Designing a minibinder against Escherichia coli YgfM

The starting design is a 63-residue minibinder that rests its second and third helices against the FAD-binding PCMH-type domain of YgfM, an uncharacterized Escherichia coli protein. All structures and binding effects here are computed predictions, not laboratory measurements.

Target: MIEQFFRPDSVEQALELKRRYQDEAVWFAGGSKLNATPTRTDKKIAISLQDLELDWVDWDNGALRIGAMSRLQPLRDARFIPAALREALGFVYSRHVRNQSTIGGEIAARQEESVLLPVLLALDAELVFGNGETLSIEDYLACPCDRLLTEIIIKDPYR

Starting binder: MKKIIELIKKFFPNPGGREFLIRLVKKMSKERALRLLQKILKAEPMKDKKGFKKALKELIKES

Predicted structure:
């Protein structure tokens, strides 16, 4: 049961809180999925990602860059997203769910029946974390971790 | 590609996700589809992971 809720305003502050509370803390992505973890967790500390300024979509030198707190509906409407990603976002979600869920939250949930994850795997998505490290999405999914996901990068998204 | 679709039908039991995955692989080359299936094998839990791995290895050898 969550007993404390923190809303850090920088990635550095979020990482410091995670170091302090370790296994007692869980990342709260802010996107609300039905059956979302915060209301049913055994963790005592929630660290909110809502104020970390990770809600953006950008194009940089042939790469699509997506902040991890980007909501699914604005992402679906964004310029420059690949057709396969747009189709996946519309296929399994209602508009209400797309306005509440984030792309980072969907990746971290690792749901067996996700259509989003196969698309991200097909696009060779790379994940950036709060400590600056990068993993391929398949490596992240194969080895669960509680690192802070901050950004998704898709190089050459129209191949 | 027919064999890739047959493999997906055998090992992906959820009708909605299976159908989407089939549509996705039909839009890519056979090589890209095989790479995607290898990534899914590595990345996602599966009911019959051993069977999928074996069938995928045999299909890759034939390509």

On binder helix 2, Phe20 and Leu24 cover a hydrophobic patch including target Phe91, Val115, Pro118 and Val119, while binder Arg23 and Lys27 pair with target Glu87. On helix 3, Leu36, Lys39 and Ala43 surround target Leu121, and binder Lys39 and Lys42 pair with target Asp124 and Asp139, respectively. Every change is made in the binder, and each mutant is compared with its parent, the best design so far.

1. Leu24 touches target Pro118 and Val119. Does Leu24→Tyr cost us anything in binding? Prediction: No cost; binding holds. The ring trades target Pro118 for Ala84 and Ala122, apparently an even exchange. The parent stays.

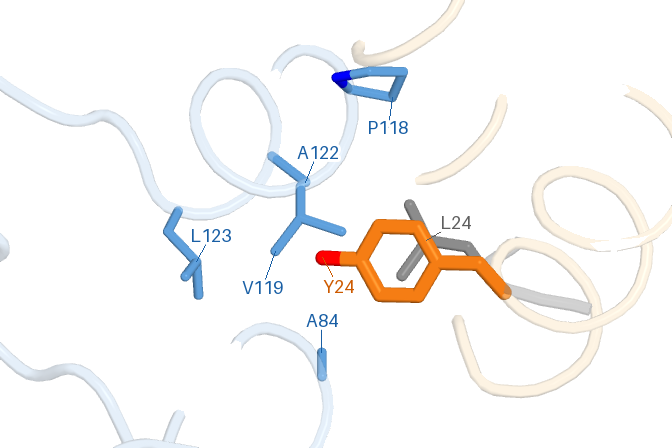
Leu24→Tyr near target Ala84, Pro118, Val119 and Ala122, with the old side chain gray, the new one orange and target residues blue. In every panel, a dashed line is a polar contact in that particular model; the text follows the consensus of the predictions, so the two can differ.

2. Arg18, on helix 2, has no lasting contact with the target. Could Arg18→Gln weaken the interaction? Prediction: Unlikely; it should stay similar. Glutamine finds no partner either, which probably explains the indifference. The parent stays.

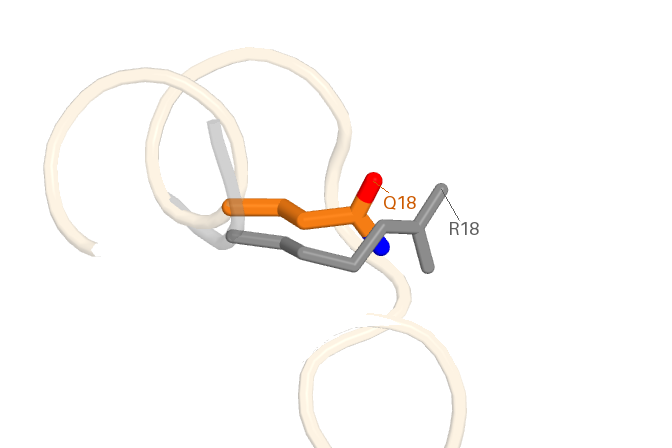
Arg18→Gln, with no target residue near enough to draw.

3. Met28, in the loop after helix 2, only grazes target Ala122. Does Met28→Ser hurt binding? Prediction: Yes, it hurts, and the change is dropped. Serine loses that faint contact, which hardly explains the result; methionine may help support the binder's own fold.

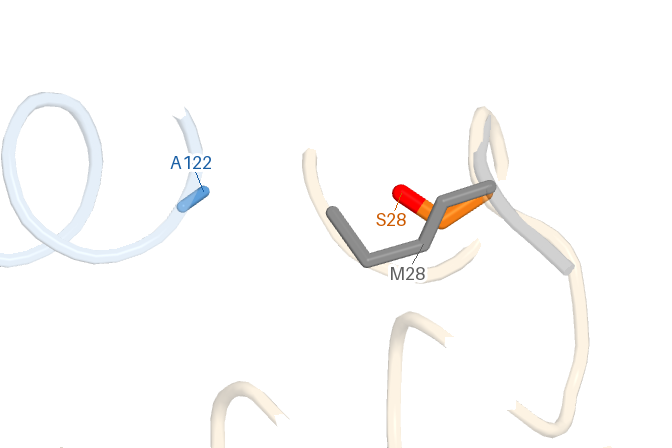
Met28→Ser beside target Ala122.

4. Lys39 hydrogen-bonds to the backbone of target Leu121, lies against Leu121 and Glu138, and pairs with Asp124; binder Met28 brushes target Ala122. Do Met28→Trp and Lys39→Asn cost us binding? Prediction: Yes, much is lost, and the mutant is discarded. No reliable bound arrangement emerges. Asparagine is probably too short to replace lysine, but the bulky tryptophan may also be responsible.

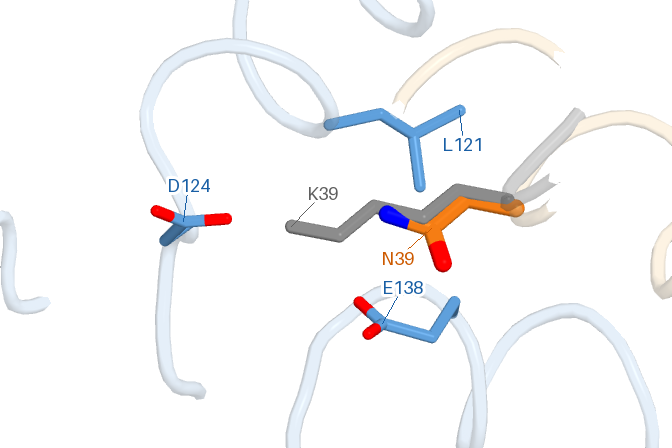
Lys39→Asn, laid onto the parent's pose, with target Leu121, Asp124 and Glu138.

5. Leu21, on helix 2, skims target Pro118; binder Glu44, in the loop after helix 3, skims target Glu112, Leu117, Pro118 and Leu121. Could Leu21→Val with Glu44→Lys weaken the interaction? Prediction: Yes, it likely does, so neither is kept. Valine settles on target Pro118, and lysine hydrogen-bonds to the backbones of target Glu112 and Ser114. However, binder Asn14 loses its hydrogen bond to target Glu113. The gains may not repay the losses, and neither change can be singled out.

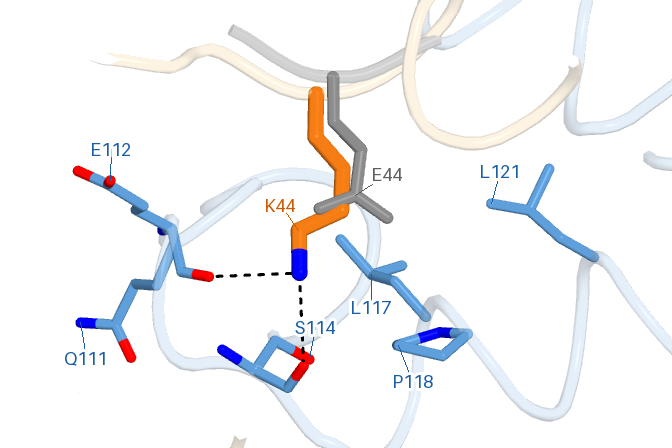
Glu44→Lys near target Glu112, Ser114, Leu117, Pro118 and Leu121.

6. Lys27 forms a salt bridge with target Glu87. Does Lys27→Tyr hurt binding? Prediction: Yes, it hurts, so lysine stays. Tyrosine makes no stable target contact, suggesting that a neutral ring is a poor substitute for a positive charge beside this acid.

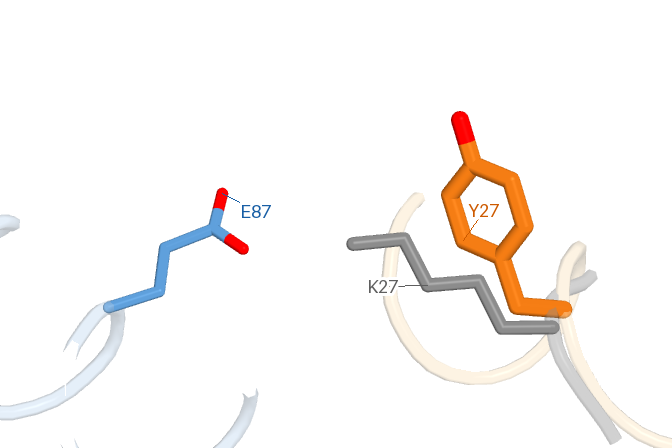
Lys27→Tyr with target Glu87.

7. Glu44 hovers at the edge of target Glu112, Leu117, Pro118 and Leu121. Does Glu44→Met cost us anything? Prediction: No, it gains binding, and this mutant becomes the parent. Methionine nestles against target Leu117, Pro118 and Leu121, while binder Lys42 adds a salt bridge to target Glu138 and contact with Ala142. A flexible nonpolar chain probably suits this greasy patch better than an acid does.

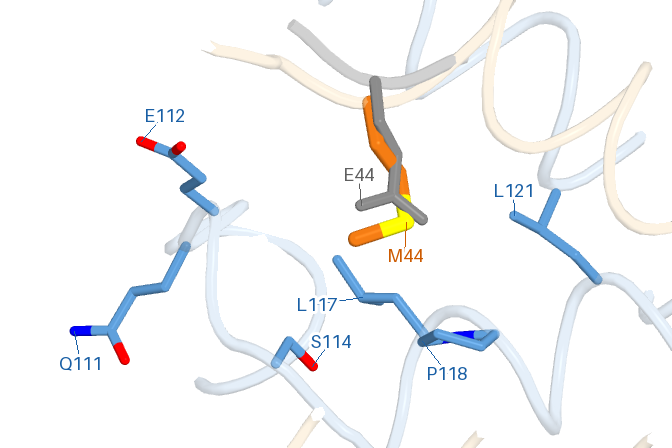
Glu44→Met near target Glu112, Leu117, Pro118 and Leu121.

8. Lys42 now pairs with target Glu138 and Asp139 and leans on Ala142. Could Lys42→Glu weaken the interaction? Prediction: Yes, it likely weakens it, and lysine is retained. The salt bridges vanish, leaving a light touch on target Ala142. The target's acids presumably repel the new negative charge.

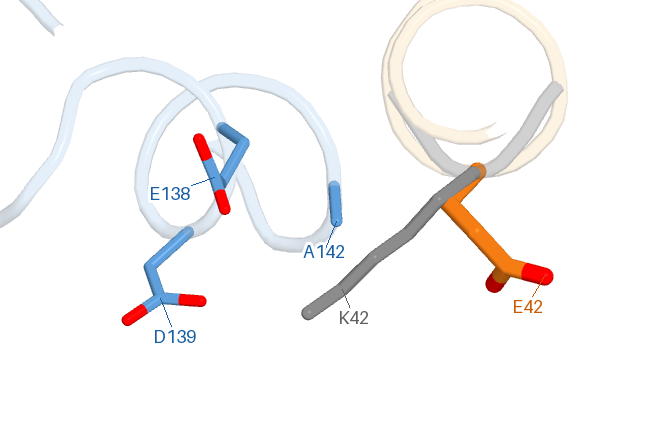
Lys42→Glu with target Glu138, Asp139 and Ala142.

9. Lys47, in a binder loop, just reaches target Glu112. Does Lys47→Asn hurt binding? Prediction: No, binding is essentially unchanged. Asparagine makes the same marginal contact, so the charge seems to matter little. The parent stays.

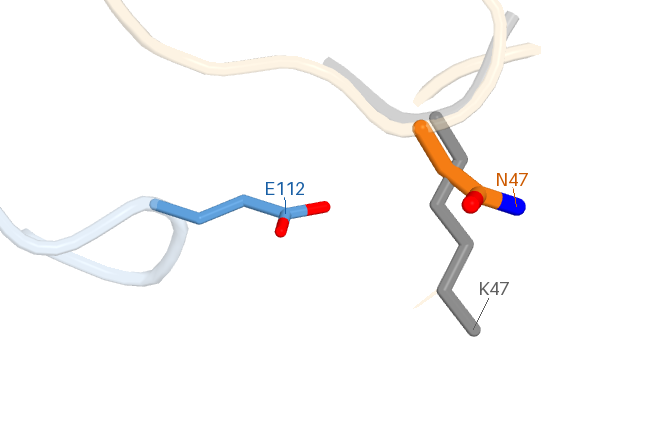
Lys47→Asn beside target Glu112.

10. In this parent Leu24 rests on target Val119, while binder loop residue Ser29 has no regular target partner. Do Leu24→Tyr and Ser29→Thr cost us binding? Prediction: No, they gain binding, and both enter the parent. Tyrosine spans target Ala84, Val119 and Ala122, and binder Leu36 reaches target Pro118, although binder Lys27 loses its salt bridge. Threonine stays off the interface. Broader hydrophobic coverage may help, but tyrosine alone is neutral in mutant 1, so the gain may depend on Thr29 or Met44 in the binder.

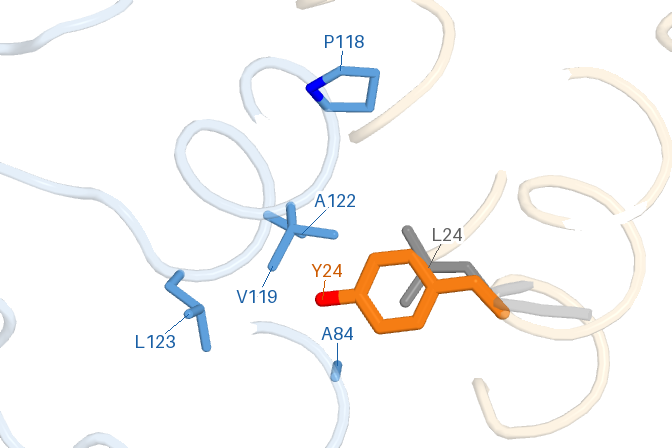
Leu24→Tyr near target Ala84, Val119 and Ala122.

11. Tyr24 covers target Ala84, Val119 and Ala122. Could Tyr24→Arg weaken the interaction? Prediction: Yes, likely by a lot, so tyrosine stays. Arginine keeps only target Ala84, and binder Arg23 loses its salt bridge to target Glu87. A charged group is probably costly on this nonpolar surface.

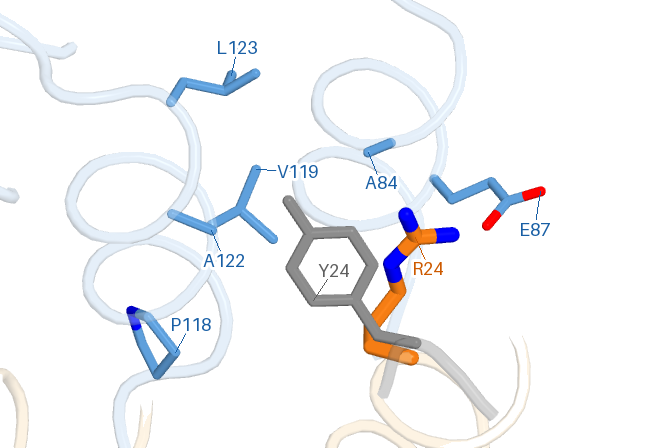
Tyr24→Arg near target Ala84, Glu87, Val119 and Ala122.

12. Met28 grazes target Ala122, and binder Met44 sits on target Leu117, Pro118 and Leu121. Do Met28→Leu and Met44→Phe hurt binding? Prediction: Yes, badly, and both are dropped. Leucine holds no target contact, phenylalanine misses target Leu121, and binder Phe20 shifts off target Glu87, Ala88 and Val115. The rigid ring may unseat the binder, though replacing Met28 is already harmful in mutant 3.

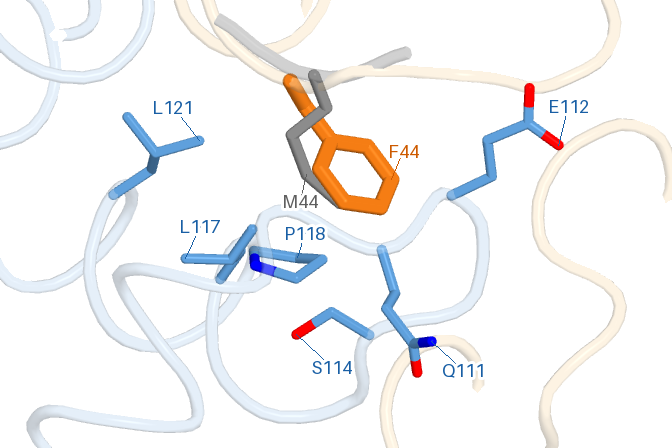
Met44→Phe near target Leu117, Pro118 and Leu121.

13. Tyr24 lies across target Ala84, Val119 and Ala122; binder Lys39 engages target Leu121, Asp124 and Glu138. Do Tyr24→Phe and Lys39→Leu cost us anything? Prediction: Yes, some binding is lost, and the parent stays. Phenylalanine keeps the ring's contacts. Leucine still touches target Leu121 and Glu138 but forms neither the hydrogen bond nor the salt bridge. That is the likelier cause, though the changes are not tested separately.

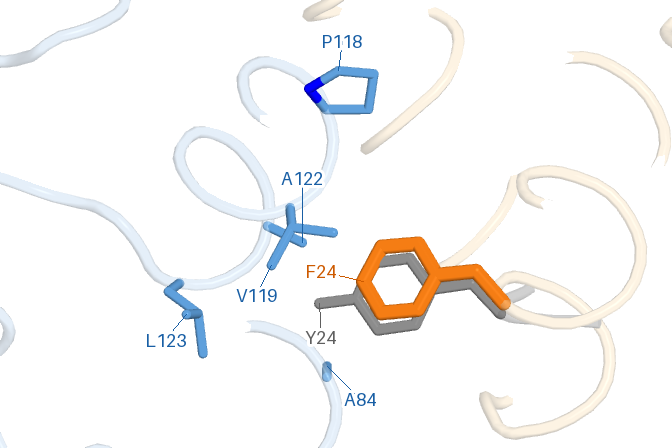
Tyr24→Phe near target Ala84, Val119 and Ala122.

14. Leu36 fits against target Pro118, Leu121 and Ala122. Could Leu36→Phe weaken the interaction? Prediction: Yes, it likely weakens it greatly, so leucine is kept. Both the new ring and binder Lys39 lose their packing against target Leu121, and binder Ile40 leaves target Pro118. The site appears too tight for the larger side chain.

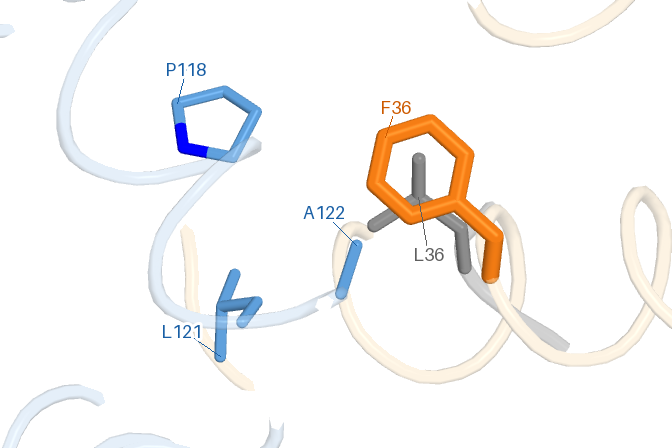
Leu36→Phe with target Pro118, Leu121 and Ala122.

15. Leu34, on helix 3, makes no persistent target contact, whereas binder Lys39 meets target Leu121, Asp124 and Glu138. Do Leu34→Val and Lys39→Leu hurt binding? Prediction: Yes, severely, and neither is carried forward. The mutant cannot be placed on the target with confidence. Losing lysine's polar bonds plausibly contributes, and valine, a poorer helix former, may add to the damage.

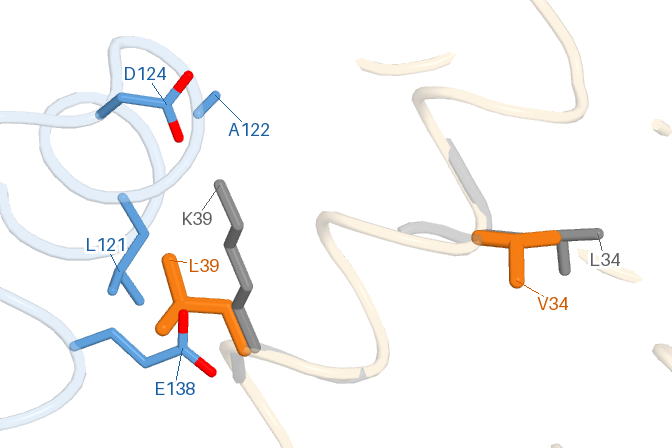
Lys39→Leu and Leu34→Val, laid onto the parent's pose, with target Leu121, Ala122, Asp124 and Glu138.

16. Gly17, on helix 2, lightly touches target Phe91 and Val115. Does Gly17→Lys cost us binding? Prediction: No, it gains binding, and the change is kept. Lysine runs along target Glu113, Ser114 and Val115 and hydrogen-bonds to the backbone of Glu112. Binder Leu21 now meets target Pro118, and binder Lys27 regains its salt bridge. The long side chain probably fills space that glycine leaves empty beside this acidic loop.

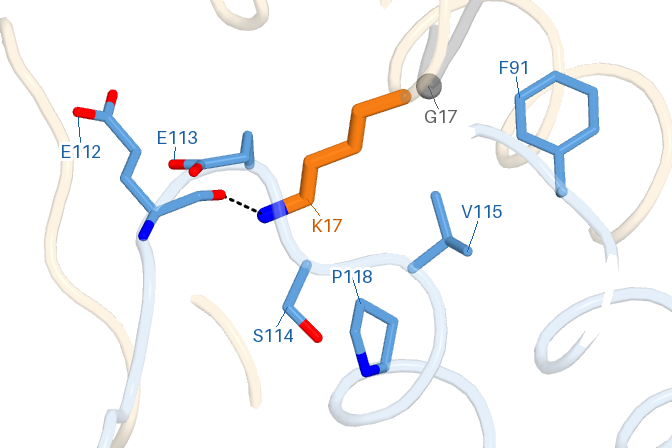
Gly17→Lys near target Phe91, Glu112, Glu113, Ser114 and Val115.

The best design overall is mutant 16, which carries Gly17→Lys, Leu24→Tyr, Ser29→Thr and Glu44→Met. It is predicted to bind far better than the start, with a confidently modelled interface.

Final binder: MKKIIELIKKFFPNPGKREFLIRYVKKMTKERALRLLQKILKAMPMKDKKGFKKALKELIKES

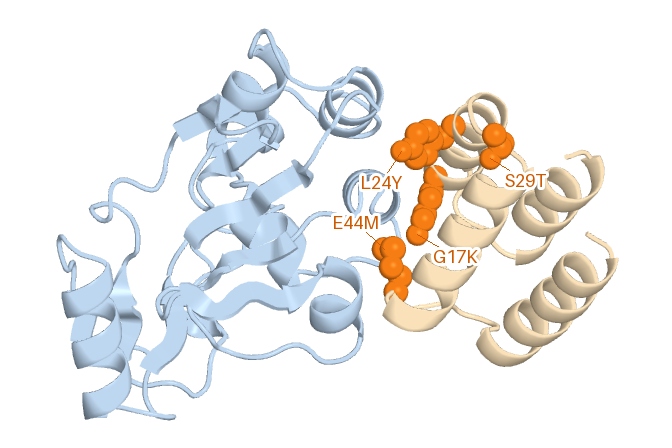
The final complex, with the target pale blue, the binder pale orange and side chains that differ from the start as orange spheres.

The predictions favor a binder that covers the target's hydrophobic stretch from Val115 to Ala122 with closely fitting side chains. Binder Phe20, never varied, sits in this core alongside an aromatic ring or leucine at 24, leucine at 36 and flexible methionine at 44. Around the core, they favor lysines facing the target's acidic rim: binder Lys17 by the target's Glu112 loop, Lys27 by target Glu87, Lys39 by target Asp124 and the Leu121 backbone, and binder Lys42 by target Glu138 and Asp139.

In the binder, the predictions disfavor arginine at 24, tyrosine at 27, phenylalanine at 36 and an acid at 42. Replacing Lys39, or putting lysine or phenylalanine at 44, also looks risky, though that evidence comes only from paired changes. Met28 is best left alone: it scarcely reaches the target, yet every mutant that replaces it is predicted to bind less well.